Fitting a minibinder to shikimate kinase

The target site on shikimate kinase from Staphylococcus haemolyticus poses a mixed chemical problem: its hydrophobic side chains lie among glutamates and arginines. A binder has to cover the greasy patches while accommodating charges of both signs.

The target sequence is: MLLNKKNSPIILIGFMGTGKSTIGEYLSLEKQLSFIDLDVYIEIKENKTIPEIFEEVGEIGFRKIEYNYLTECTKKYDVIATGGGVIEYTESLNYLKQYKYIFWLDCDIDVIFKRVTNDKHRPNAIDKSKKQLNNLYLSRISRYNEIAFMKVNSDKTIREIYNEIINYLTCG

The starting design, a helical minibinder of 72 residues, is: MSRKARKFREATKDFYRKLGGDGLDIVLLFLREEGIDSDNPFEEVSEMSDDSFEEFIEEFREFLEDMYELLR

Modelled complex:
Amino acid sequence: MLLNKKNSPIILIGFMGTGKSTIGEYLSLEKQLSFIDLDVYIEIKENKTIPEIFEEVGEIGFRKIEYNYLTECTKKYDVIATGGGVIEYTESLNYLKQYKYIFWLDCDIDVIFKRVTNDKHRPNAIDKSKKQLNNLYLSRISRYNEIAFMKVNSDKTIREIYNEIINYLTCG
Amino acid sequence: MSRKARKFREATKDFYRKLGGDGLDIVLLFLREEGIDSDNPFEEVSEMSDDSFEEFIEEFREFLEDMYELLR
């Protein structure tokens, strides 16, 4: 199996709703690779939820904790799914640059949004929320692009995404 | 912890449970839009007047409901 020849882990990055943990789990099952979701790892190791950690240490404190556990996970696991905000901390962004197989799962932001079925429901508030979330997405895409080995369109089936990742790992 | 900080924490806790690991990013987005120091948000919330806090927490809950509807 070409994936076990030694080497850097597979690291999944991208905005929320792009299926990073789902694909990571799928890779784990199909290729018998160890997998971790970084947010899950943080909560296990801290014995606290992320909101509890955030309450204690704030945003910068959380990002430092996230960075420290990122460095552990990349040394311990074959596949790591990261949170959408992992690239917000400069040390984490710079740390990830040493790894090759960083896959950016990406899709049109409208694919992430669920359609509101009732036009009478607070339509101006929903439009504002879409703009806010789109602005967050746009604020991050250059950093995902900066470190990604490959961008993978996540608006397709899990198997199609998996096959694309495997092709990049074996043909690449 | 103040009553205000506790109410804010409880609102974030429920939201995180609904949206998984991306919930913190949504909370941070709200704090940025409101001009709240995301490194000390619970202290800042605790120091709000009662009137300002009631407005803040109502807006926060509405924001979270809107984001849940967009992302569920």

All structures and binding effects here are computed estimates that only experiments could confirm. Each variant is compared with the parent sequence, the best design up to that point, and all substitutions are in the binder.

What does E65D do? Glu65, in the binder's fourth helix, has no steady contact with the target. Shortening it is predicted to boost binding, and the variant becomes the parent sequence. Asp65 makes no steady contact either, so the contacts leave the gain unexplained.

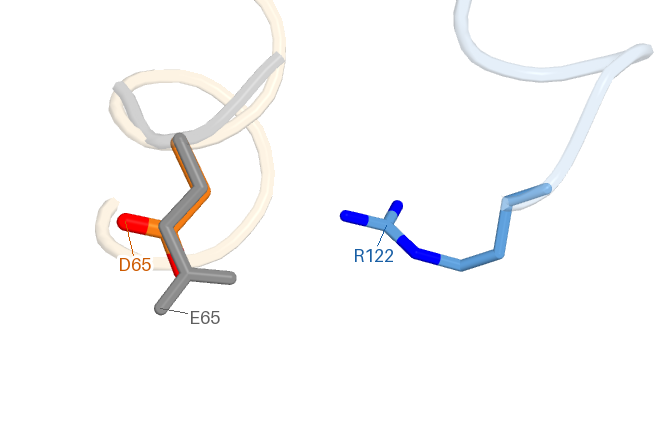
E65D near the target's Arg122, with the old side chain in gray, the new one in orange and target residues in blue. Here and below, any dashes link polar atoms that lie close in one sampled model; the text goes by what most predictions agree on, which may be fewer bonds.

How do L24M and L28W fare together? Both leucines sit in the second helix, Leu24 against the target's Ile50, Phe54 and Phe62, and Leu28 against Phe54 and Glu59. The predicted effect is positive, and both substitutions are carried forward. Met24 trades Phe62 for Pro51, while Trp28 keeps the old contacts and adds Phe62 and Arg63. The binder's Phe8 also meets Phe54 as Leu31 draws away. The pair probably covers this hydrophobic patch more fully, though neither can be credited alone.

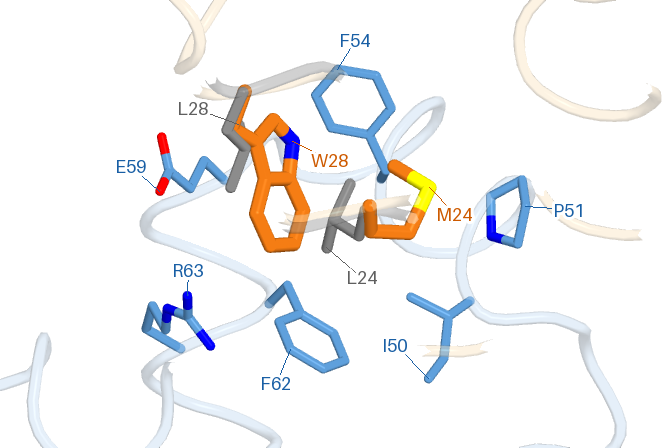
L24M and L28W with the target's Ile50, Pro51, Phe54, Glu59, Phe62 and Arg63.

What about L31Q with E62S? Leu31, in the second helix, only grazes the target's Phe54, and Glu62, in the fourth, hardly reaches Arg122. This variant is expected to hurt binding badly. Gln31 still brushes Phe54, Ser62 has no steady partner, and the binder's Phe8 loses Phe54. A polar group may be unwelcome beside the hydrophobic cluster, but the removed charge could also matter.

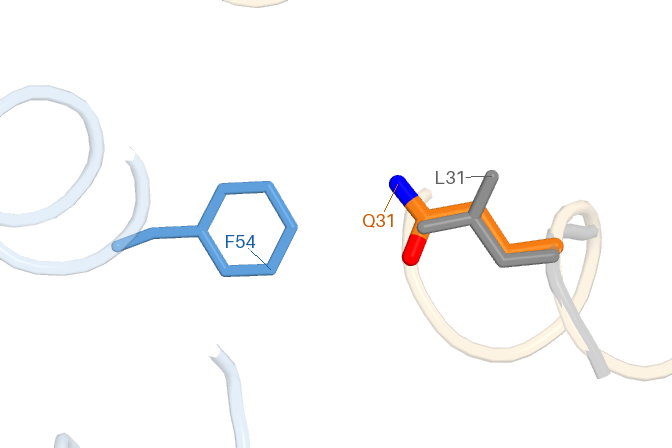
L31Q beside the target's Phe54.

Where do M24I and E69K lead? Met24 lies against the target's Ile50, Pro51 and Phe54, while Glu69, in the fourth helix, skims Val116. Together the substitutions are predicted to diminish binding sharply. Ile24 misses Pro51, and Lys69 rests on Val116 but brings a positive charge near the target's Arg122. Shorter reach and repulsion are both plausible causes.

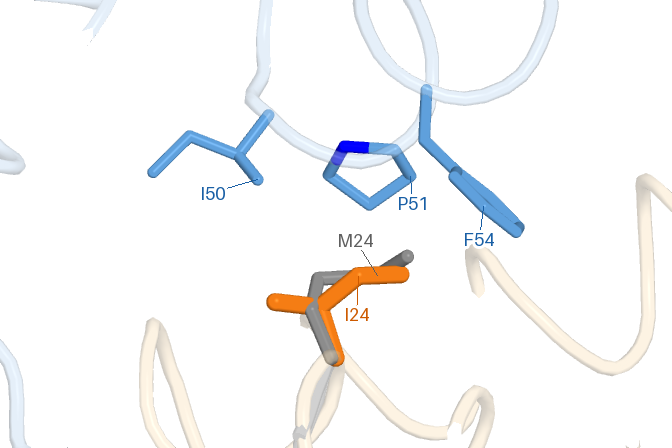
M24I with the target's Ile50, Pro51 and Phe54.

Does L70I make a difference? Leu70, near the end of the fourth helix, nestles among the target's Phe113, Val116, Ser129 and Lys130. Predicted binding is essentially unchanged, so leucine stays. Ile70 keeps those neighbors, adding Ile126 and a backbone hydrogen bond to Lys114. The spot seems to accept either hydrophobic shape.

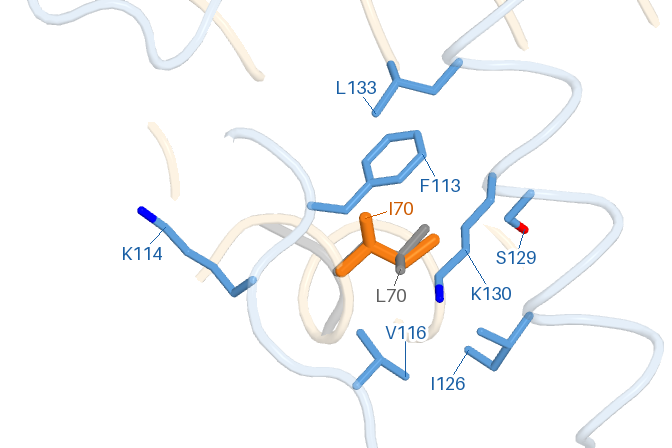
L70I among the target's Phe113, Lys114, Val116, Ile126, Ser129, Lys130 and Leu133.

What happens with D22F and D66E? Asp22, in the second helix, touches the target's Met16, and Asp66, in the fourth, forms a salt bridge with Arg122. The predicted effect is negative. Phe22 still touches Met16, while Glu66 keeps the bridge, contacts Ala125 and Ile126, and hydrogen-bonds to Ser129. These added contacts do not explain the decline.

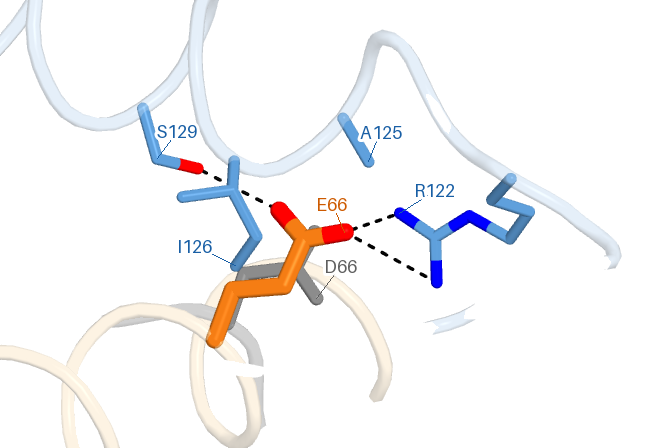
D66E with the target's Arg122, Ala125, Ile126 and Ser129.

What does L31A do on its own? Leu31 makes only glancing contact with the target's Phe54. The substitution is predicted to diminish binding greatly. Ala31 has no steady target contact, and elsewhere the binder's Phe8 loses Phe54, Trp28 loses Phe62, and Lys13 loses its salt bridge with Glu52. Leucine probably braces the residues that form the interface, which would also fit the glutamine result.

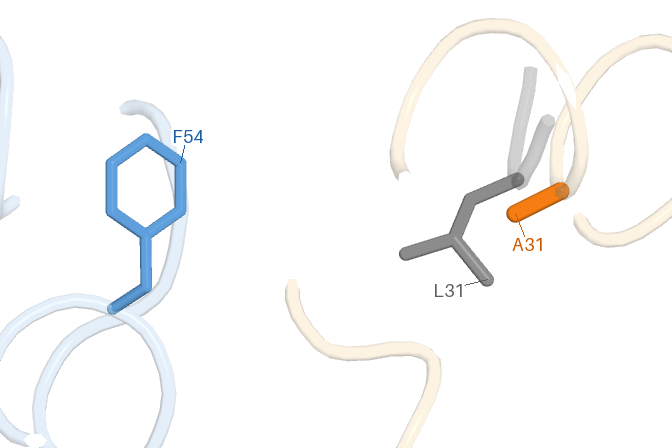
L31A beside the target's Phe54.

How does R32N combine with S38Y? Arg32, in the second helix, forms a salt bridge with the target's Glu59 but sits near the like-charged Arg140. Ser38, in the following loop, touches Glu59 and hydrogen-bonds to it through both backbone and side chain. The pair is expected to hurt binding. Asn32 has no steady contact, and Tyr38 keeps the backbone bond but loses the other. A weaker hold on Glu59 is the likely cost.

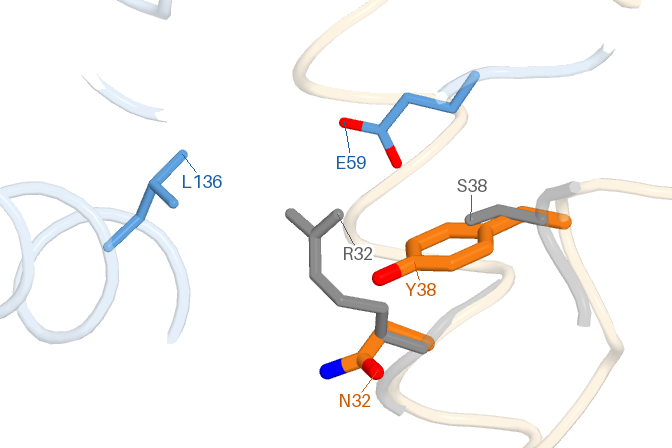
R32N and S38Y with the target's Glu59 and Leu136.

Does I26V matter? Ile26, in the second helix, leans on the target's Met16. The predicted effect is about neutral, and isoleucine is retained. Val26 reaches Met16 too, suggesting that the extra carbon contributes little.

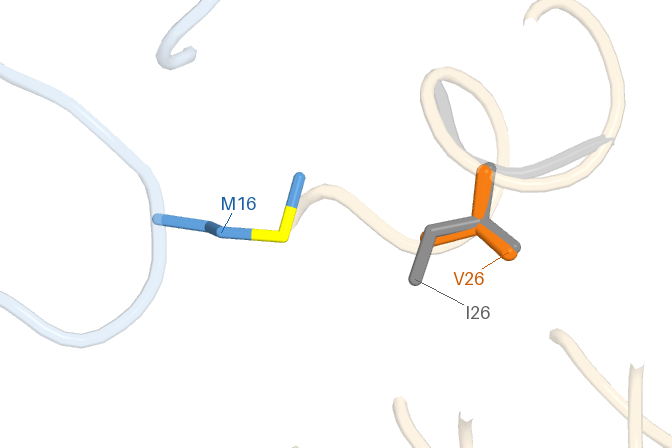
I26V against the target's Met16.

What comes of E33P with F42W? Glu33, late in the second helix, just brushes the target's Gln132, and Phe42, in the third, rests on Phe54 and Glu55. The predicted effect is strongly negative. Both new residues keep those partners, but the binder's first helix loses contacts with Phe54, Glu55 and Glu52. Proline may distort its helix, or the bulky tryptophan may displace neighbors.

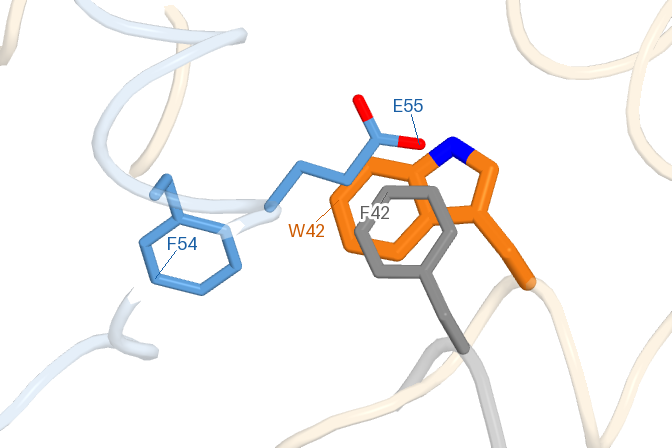
F42W with the target's Phe54 and Glu55.

And F42M alone? Here Phe42, with its contacts to the target's Phe54 and Glu55, is the only residue replaced. Binding is expected to stay about the same, and the parent sequence stands. Met42 touches only Glu55, while the binder's Leu31 settles onto Phe54, perhaps compensating. An aromatic ring appears optional here.

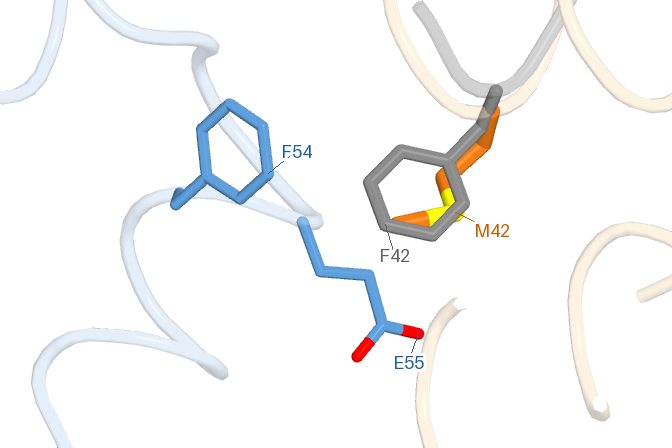
F42M with the target's Phe54 and Glu55.

What do R9F and S38T bring? Arg9, in the first helix, lies against the target's Glu55 and forms a salt bridge with it, while Ser38 hydrogen-bonds to Glu59. This variant is expected to help binding and becomes the parent sequence. Phe9 spreads across Pro51, Glu52 and Glu55, and the binder's Lys13 swaps its Glu52 salt bridge for contact with Pro51. Thr38 preserves serine's bonds. Broader nonpolar packing may outweigh the lost bridges, although threonine could share the credit.

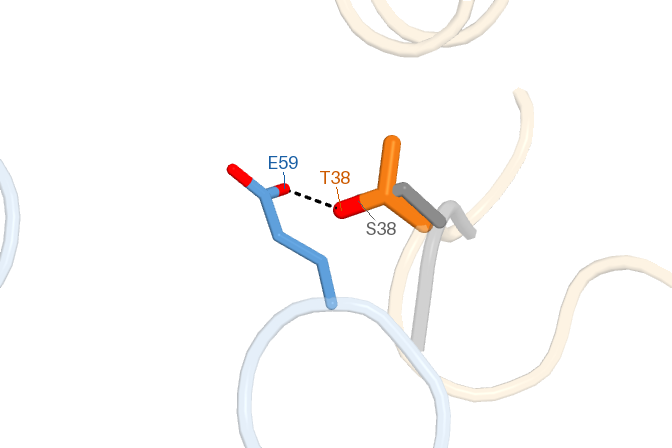
S38T at the target's Glu59.

How do W28N and F63L perform? Trp28 now covers the target's Phe54, Glu59 and Phe62, whereas Phe63, in the fourth helix, scarcely meets Gln132. The combination is predicted to diminish binding. Asn28 retains only Glu59, and Leu63 lightly touches Ser129 and Gln132. A small polar residue is probably a poor cover for two aromatic rings, though the effects are not separated.

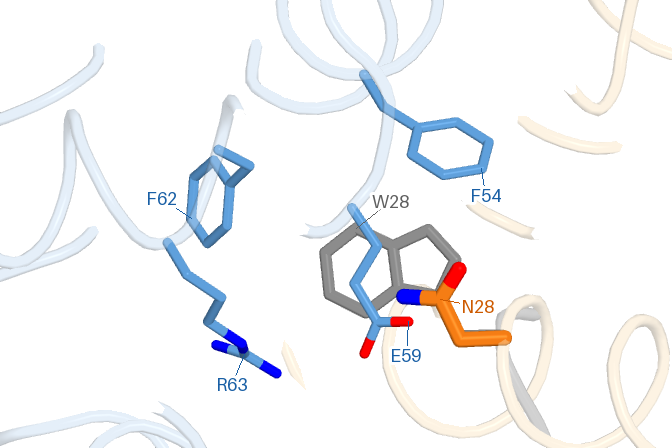
W28N with the target's Phe54, Glu59, Phe62 and Arg63.

What follows from Y16E with L31V? Tyr16, in the first helix, hydrogen-bonds to the target's Glu43 and lies against it, Ile50 and Pro51. Leu31 sits at the edge of Phe54. The predicted effect is negative and large. Glu16 keeps only Pro51 and places a negative charge near Glu43, while Val31 has no steady contact. As with alanine there, the binder's Phe8 and Trp28 each lose an aromatic partner, so repulsion and lost bracing may both contribute.

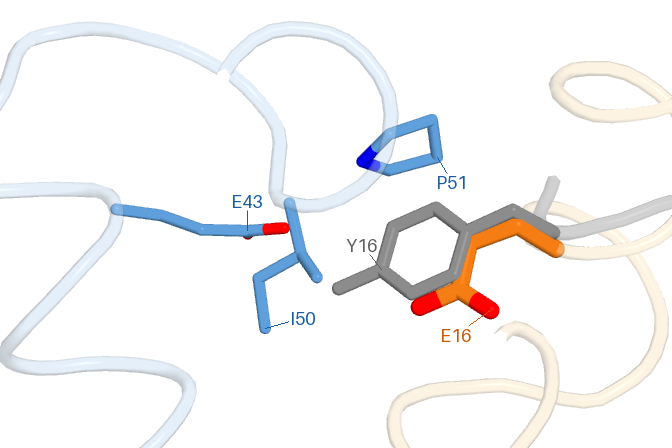
Y16E with the target's Glu43, Ile50 and Pro51.

What is the effect of D25P with T38S? Asp25, in the second helix, forms salt bridges with the target's Arg63 and Arg140, and Thr38 hydrogen-bonds to Glu59. The pair is expected to hurt binding. Ser38 maintains the Glu59 bonds, but Pro25 merely grazes Met16 and Arg140. The lost bridges and a proline within a helix are the likelier causes, though serine is not ruled out.

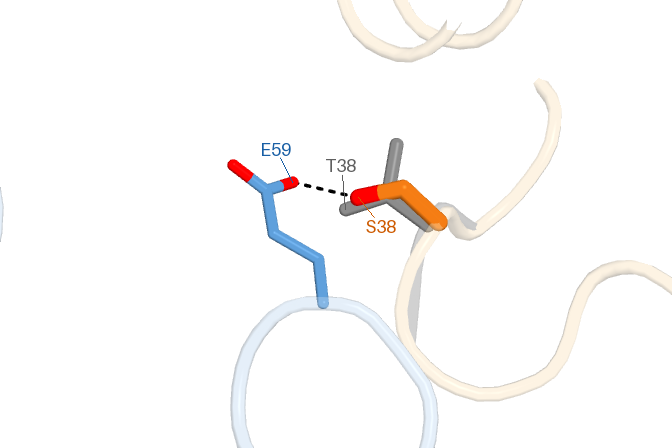
T38S at the target's Glu59.

The best design overall carries R9F, L24M, L28W, S38T and E65D. It is predicted to bind far better than the starting design, with a confidently modelled interface.

Its sequence is: MSRKARKFFEATKDFYRKLGGDGMDIVWLFLREEGIDTDNPFEEVSEMSDDSFEEFIEEFREFLDDMYELLR

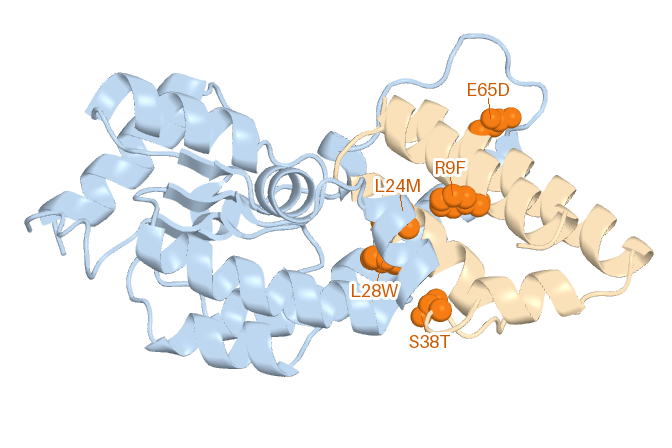
The final complex, with the target in pale blue, the binder in pale orange and side chains that differ from the start as orange spheres.

The predictions favor broad hydrophobic coverage of the target's Ile50, Pro51, Phe54 and Phe62, supplied by the binder's Phe8, Phe9, Tyr16, Met24 and Trp28, with Leu31 as likely support. Hydrophobic residues at binder positions 26, 42 and 70 complete the packing and tolerate some variation.

Around that core, the favored binder sets Asp25 against the target's Arg63 and Arg140, Asp66 against Arg122, and Arg32 and a small hydroxyl residue at 38 against Glu59. It also keeps Asp65, for reasons that remain unclear. The clearest thing to avoid is shrinking the binder's Leu31. Evidence from paired substitutions also argues against helix prolines, a small polar residue at 28, and new like charges beside the target's Glu43 or Arg122.